Biochemist: The target is a bacterial RNA polymerase sigma-70 region 4 domain-containing protein.

Target sequence: MDDNRRHLLAKVAYLYYIQGRTQSQIATELNIYRTTISRMLQQARQQHIVTIQIEDFNPQLFNLEEKLKQRFNLKNAIIG

Starting minibinder: NSIRSRLKQILFIIYEMAQEELVNRVDRLRAEKKRASGSERRRIAREIRALNRALDELEEAYRRAMRAL

This is the structural model for those sequences.
């Protein structure tokens, strides 16, 4: 990943998580598709430019996400 | 407390999965739109706009729910 891409991902994440702008607002400001903003935020998390920290992190809930992704090809249904 | 944290994690996971599904559908429609013309192209453009509105509504609902936790 080059430095320009990393800086763009960081900028998008800053606008979203710190400034609280919506993805559509960021898309309009940067003249980028709204769905591209969604993918950039995913990339920023995956590449550890941003870390989502939730107090008392539960590894079992993290494993749940992986299991749901494995089943996801069926549908996006969560049974609580 | 830990219950609130678990609910936030679950909500985040649900939102991410729902958003990804809609984003993927928009991307498939954009690829289809490139091959379409005339009224079919306009129909696909309307569907993309509707899905983008659905994504905005989903984001708003997610943010509201997270603030409530």
């Amino acid at each position: 990943m080059d430095d320009n891409r990393r800086h763009l991902l960081a900028k998008v994440a800053y606008l979203y998580y710190i400034q609280g702008r919506t993805q559509s607002q960021i898309a309009t400001e940067l003249n980028i598709y709204r769905t591209t903003i969604s993918r950039m935020l995913q990339q920023a998390r995956q590449q550890h430019i941003v870390t989502i920290q939730i107090e008392d992190f539960n590894p079992q809930l993290f494993n749940l996400e992986e299991k749901l992704k494995q089943r996801f090809n069926l549908k996006n249904a969560i049974i609580g | 407390n830990s219950i609130r944290s678990r609910l936030k994690q679950i909500l985040f996971i649900i939102y991410e999965m729902a958003q990804e599904e809609l984003v993927n559908r928009v991307d498939r429609l954009r690829a289809e739109k490139k091959r379409a013309s005339g009224s079919e192209r306009r129909r696909i453009a309307r569907e993309i706009r509707a899905l983008n509105r659905a994504l905005d509504e989903l984001e708003e609902a997610y943010r509201r729910a997270m603030r409530a936790l």

All structures here, and all verdicts on whether an edit strengthens, weakens or maintains binding, are computed rather than measured.

The first round is L55A in the binder. What does that leucine do?

Structural biologist: It sits in helix 2, resting against target R34 and hydrogen bonding to it through the backbone. The edit is expected to hurt. Alanine keeps the backbone bond but loses the packing, which probably accounts for the cost, though binder Q19 and E59 also each lose a hydrogen bond to target Q23. The starting design remains the template, the best so far and the basis for further edits.

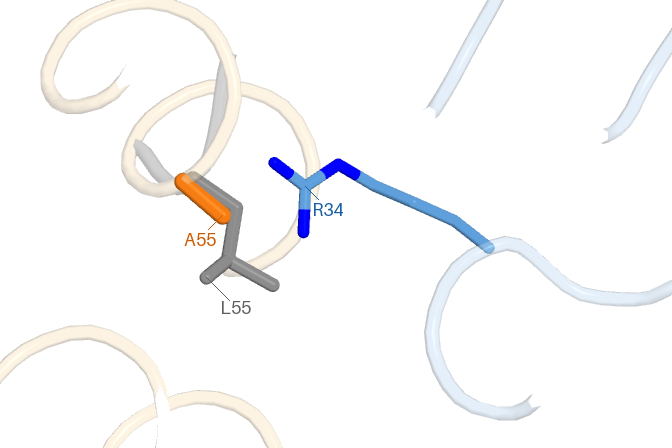
L55A beside target R34, with the old side chain gray, the new one orange and the target residue blue. In every panel, a dashed line is a polar contact in that particular model; the text counts only contacts that most of the models share.

Biochemist: What about I3L?

Structural biologist: Binder I3, early in helix 1, has no lasting contact with the target. Predicted binding is about unchanged. Leucine finds no partner either, and although binder R6 and Q9 lose their packing, that seems to matter little. The template keeps isoleucine.

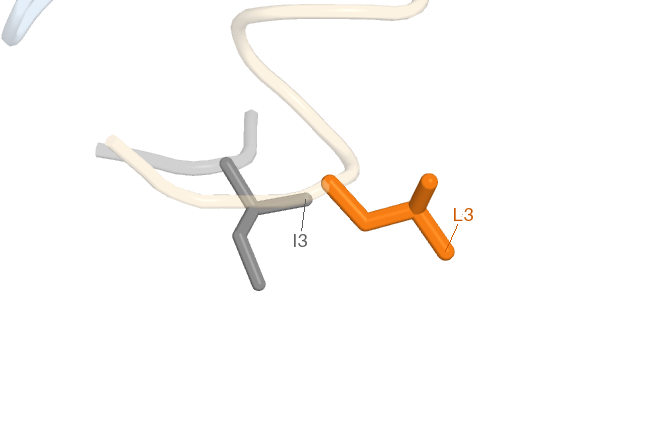
I3L, with no target residue near enough to draw.

Biochemist: How does S5V+L55E+E59I fare?

Structural biologist: Binder S5 hydrogen bonds to the backbone of target E55, and binder L55 leans on target R34. Binder E59 hydrogen bonds to target Y16 and Q23 while lying against T22 and Q23. Together the edits are expected to hurt badly, and no reliable bound arrangement emerges. Isoleucine cannot make glutamate's side-chain hydrogen bonds, a plausible cause, but any of the three could contribute.

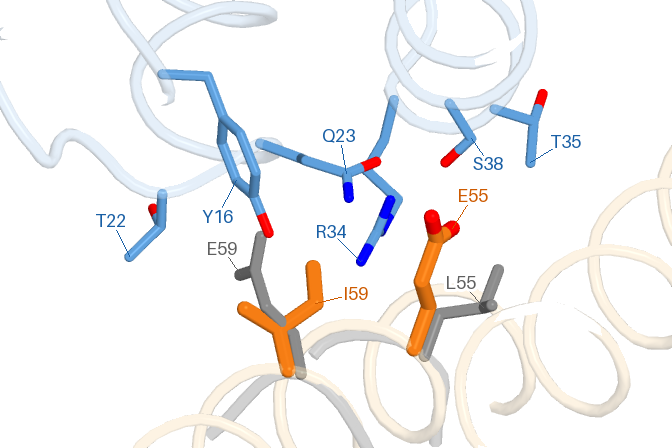
E59I and L55E overlaid on the template's pose, with target Y16, T22, Q23, R34, T35 and S38.

Biochemist: And I14E+E21D+L55V?

Structural biologist: Of these binder residues, only L55 steadily touches the target, at R34. This set is also expected to hurt greatly, leaving the binder's placement uncertain. Valine and aspartate suit helices less well than the residues they replace, and a charge at position 14 might disturb the binder's fold, but the effects can't be separated.

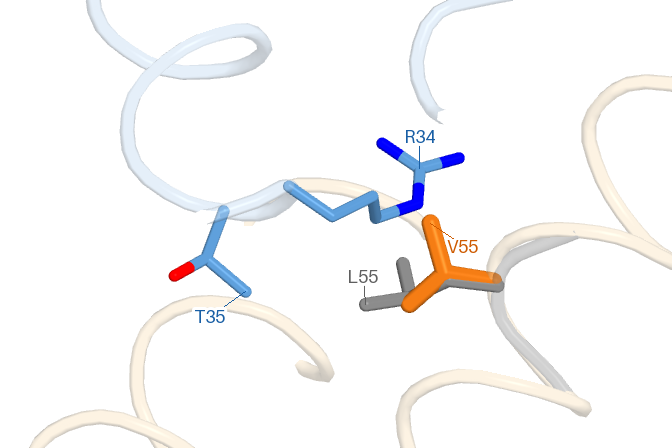
L55V overlaid on the template's pose, near target R34 and T35.

Biochemist: What happens with V23E?

Structural biologist: Binder V23, in helix 1, nestles against target T35 and R39. Glutamate there is expected to hurt severely, and the complex can no longer be modelled with confidence. An acid near an arginine sounds attractive, but this spot probably needs a compact, nonpolar group against the threonine's methyl and the arginine's carbon chain.

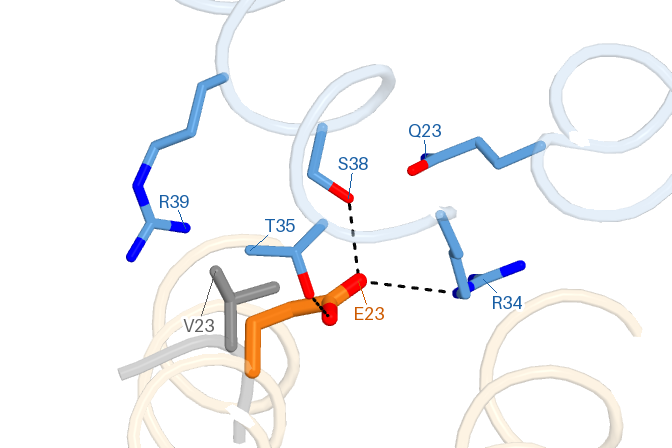
V23E among target Q23, R34, T35, S38 and R39.

Biochemist: One helical turn along, what does D27E do?

Structural biologist: Binder D27 forms a salt bridge with target R39. The edit is expected to help. Glutamate makes the same bridge, and its extra methylene may let the charges meet more comfortably, though no new contact explains the gain. D27E joins the template.

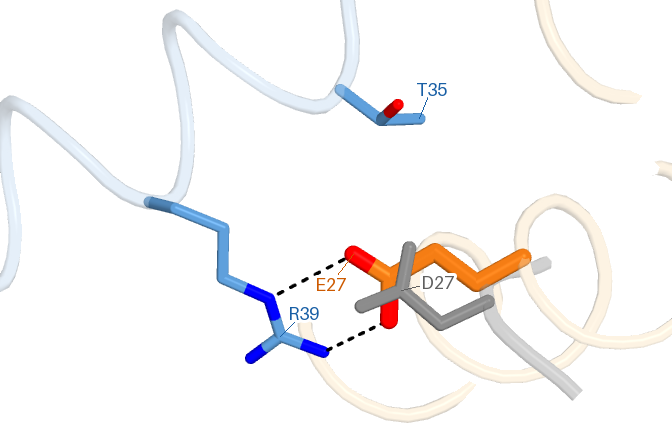
D27E with target T35 and R39.

Biochemist: Next is S5A+V23N+D56E.

Structural biologist: Binder S5 bonds to the backbone of target E55, and binder V23 sits against target T35 and R39. Binder D56, in helix 2, hydrogen bonds to target S24 and pairs with the charge of R34. The combination is expected to hurt a great deal, with no dependable pose to inspect. A polar group at 23 or an overlong acid at 56 could be responsible.

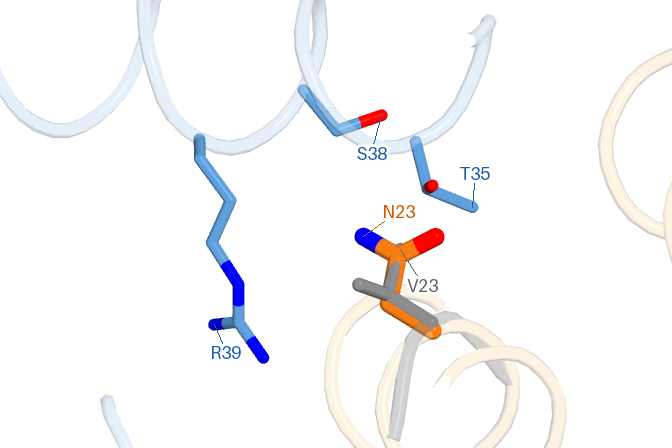
V23N overlaid on the template's pose, with target T35, S38 and R39.

Biochemist: What about D56F by itself?

Structural biologist: That replaces the binder acid linking target S24 and R34. It is expected to hurt heavily, and the binder finds no convincing placement. Phenylalanine can supply neither the hydrogen bond nor the salt bridge, and its ring may crowd this polar patch.

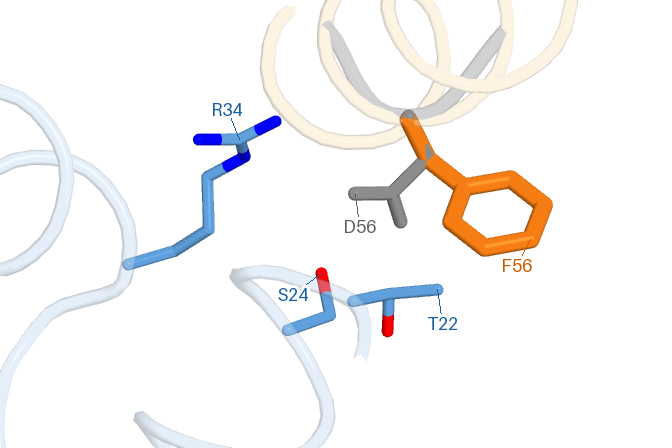
D56F overlaid on the template's pose, beside target T22, S24 and R34.

Biochemist: And I13Q?

Structural biologist: In the current template, binder I13 only grazes target L68. The edit is expected to make little difference. Glutamine holds no steady contact and the binder shifts, so the isoleucine apparently contributes little. The template stands.

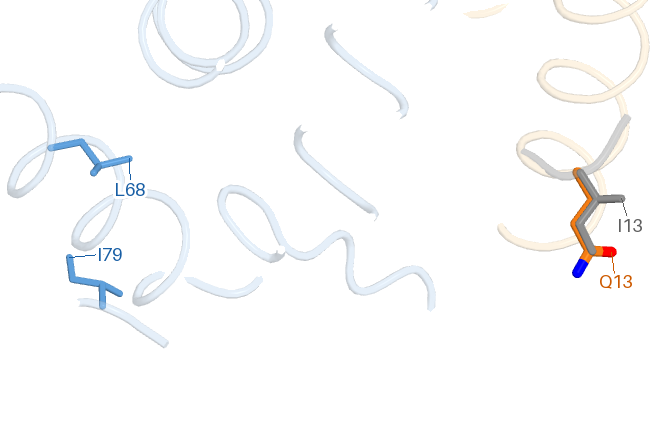
I13Q with target L68 and I79.

Biochemist: How about N24S?

Structural biologist: Binder N24 hydrogen bonds to target R39. Binding is predicted to stay about level. The shorter serine scarcely reaches that arginine, and the pose moves. Perhaps the bond is dispensable because other binder residues also engage R39. The edit isn't kept.

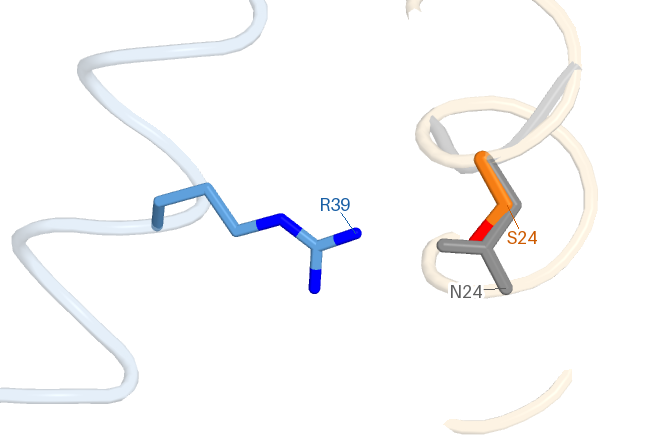
N24S next to target R39, with the old binder superimposed on the new pose.

Biochemist: What comes of E20K+V23A+E59K?

Structural biologist: Binder E20 forms a salt bridge with target R39, binder V23 fits against target T35 and R39, and binder E59 bonds to target Y16 and Q23. These edits are expected to hurt sharply, and there is no trustworthy pose. Lysine at 20 may repel the arginine, alanine offers less packing, and lysine at 59 cannot accept hydrogen bonds, but their shares are unknown.

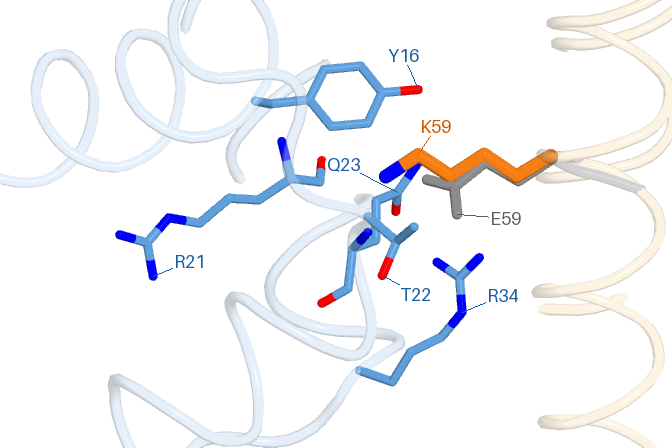
E59K overlaid on the template's pose, with target Y16, R21, T22, Q23 and R34.

Biochemist: And Q9A+F12Y+E16L, all in helix 1?

Structural biologist: Binder Q9 lies against target I54 and L61, binder F12 against target R45 and I52, and binder E16 makes a salt bridge with that same R45. The trio is expected to help. Yet alanine only brushes target I54, tyrosine keeps just I52, and leucine hardly meets R45, so the contacts don't explain it. Alanine and leucine may stabilize the helix, but no single edit can take the credit. All three enter the template.

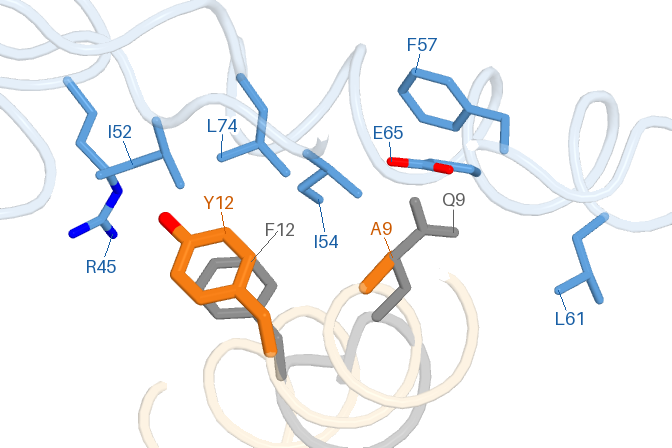
F12Y and Q9A with target R45, I52, I54, F57, L61, E65 and L74.

Biochemist: From there, what does L16Y+D56T+E59M do?

Structural biologist: Binder L16 skims target R45. Binder D56 holds target S24 and R34, while binder E59 engages target Y16, T22 and Q23. This round is expected to hurt badly, leaving the docking unresolved. Removing both helix 2 acids is the likeliest reason, although the tyrosine may add to it.

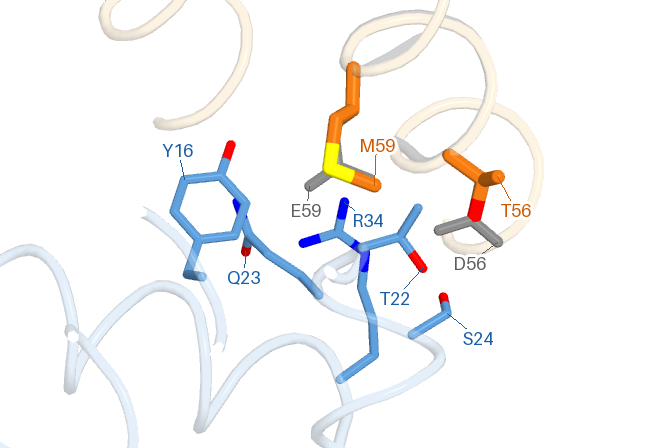
E59M and D56T overlaid on the template's pose, with target Y16, T22, Q23, S24 and R34.

Biochemist: What about I10L+L16D+N24H?

Structural biologist: Binder I10 has no regular target partner, binder L16 lightly touches target R45, and binder N24 bonds to target R39. The set is expected to hurt. Aspartate restores a salt bridge to R45, while histidine makes only glancing contact with R39. Aspartate's poor fit in a helix, or the other edits, may outweigh the recovered bridge.

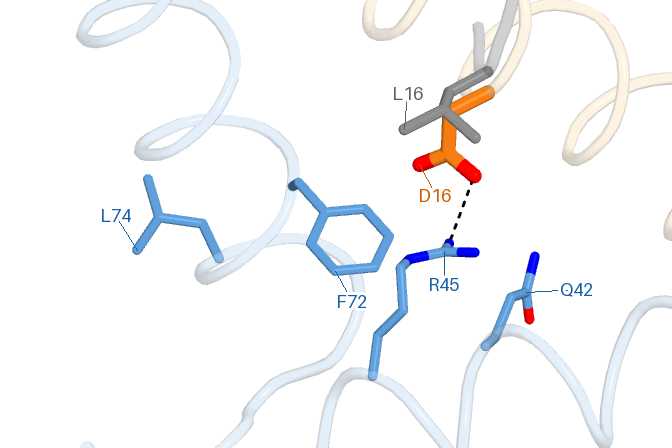
L16D with target Q42, R45, F72 and L74.

Biochemist: And S5G+Y12F+I13Q?

Structural biologist: In this template, binder S5 hydrogen bonds to target D56, and binder Y12 and I13 rest on target I52 and L68, respectively. The expected effect is neutral. Glycine just brushes target I54 and F57, phenylalanine keeps I52, and glutamine grazes L74. Binder Y15 gains a hydrogen bond to target Q23. This stretch seems tolerant, though the changes could offset one another. None is carried forward.

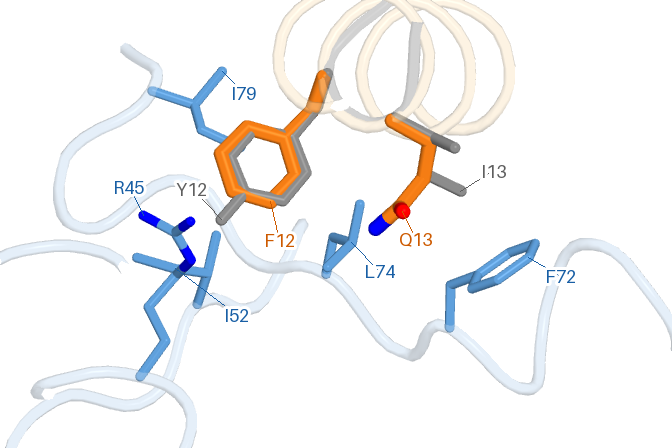
Y12F and I13Q near target R45, I52, F72, L74 and I79, with the old binder superimposed on the new pose.

Biochemist: What does S39G do?

Structural biologist: Binder S39, in helix 2, makes no sustained target contact. The edit is expected neither to help nor to hurt. Glycine has no partner either, and binder E59 loses its packing on target Q23 at no apparent cost, perhaps because its hydrogen bonds survive. Serine stays.

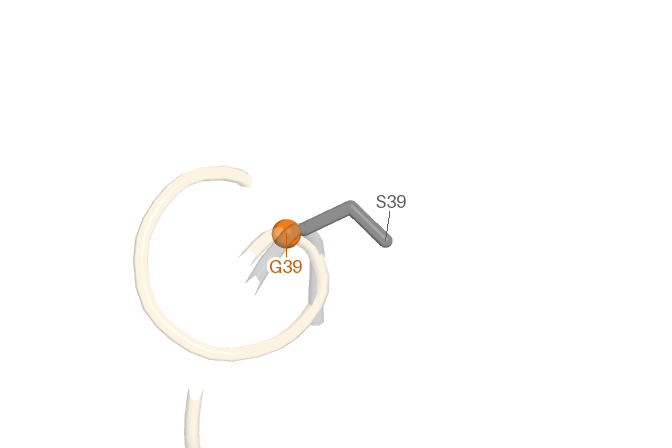
S39G, with the old binder superimposed on the new pose and no target residue close enough to show.

Biochemist: How does E59D turn out?

Structural biologist: Binder E59 lies along target T22 and Q23, hydrogen bonding to Y16 and to both the side chain and backbone of Q23. Shortening it is expected to hurt greatly. Aspartate bonds to and rests against target Y16, but loses T22 and Q23. Since the charge is the same, reach is probably what counts.

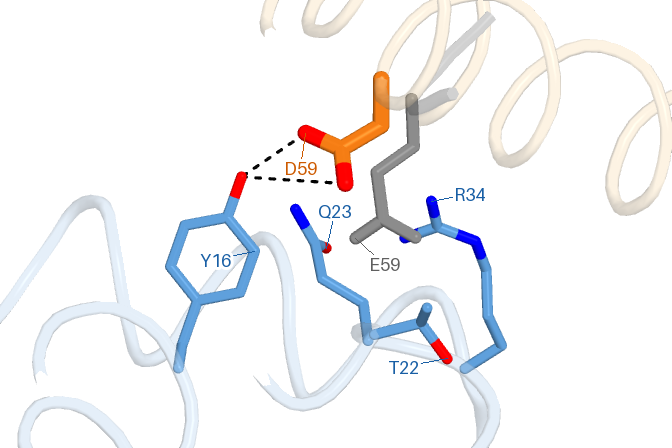
E59D with target Y16, T22, Q23 and R34.

Biochemist: And R63W?

Structural biologist: Binder R63, in helix 2, hydrogen bonds to the backbone of target loop residues G20 and R21. No real change in binding is expected. The pose shifts, and tryptophan instead lies against target Y16 and hydrogen bonds to it. Binder E59 also gains packing there, as does binder S5 on target E55. The new contacts plausibly balance the lost ones, and the template keeps arginine.

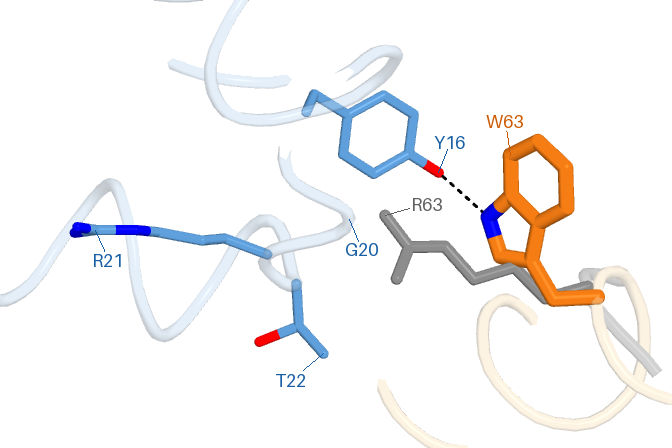
R63W with target Y16, G20, R21 and T22.

Biochemist: Which design comes out best overall?

Structural biologist: The one carrying Q9A+F12Y+E16L+D27E. It is predicted to bind far better than the start, with a confidently modelled interface.

Final sequence: NSIRSRLKAILYIIYLMAQEELVNRVERLRAEKKRASGSERRRIAREIRALNRALDELEEAYRRAMRAL

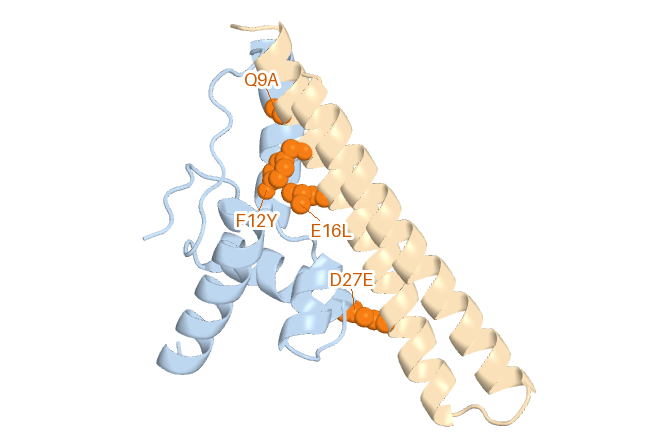
The whole final complex, with the target pale blue, the binder pale orange and the side chains from Q9A+F12Y+E16L+D27E as orange spheres.

Biochemist: So what does this target want from a binder?

Structural biologist: On helix 2, the predictions favor a glutamate at 59, long enough to reach target Y16 and Q23, and an aspartate at 56 for target S24 and R34, with leucine at 55 lying against that arginine. On helix 1, they favor a compact, nonpolar valine at 23 against target T35 and R39, and glutamate over aspartate at 27 for the salt bridge to R39.

Alanine, tyrosine and leucine at binder positions 9, 12 and 16 are favored as a group, so a salt bridge to target R45 appears unnecessary. Binder positions 3, 13, 24, 39 and 63 each tolerate the single replacement tried. What the predictions warn against is putting an acid at 23, trimming 55 to alanine, swapping the acid at 56 for a bulky ring, or shortening 59, even with its charge preserved.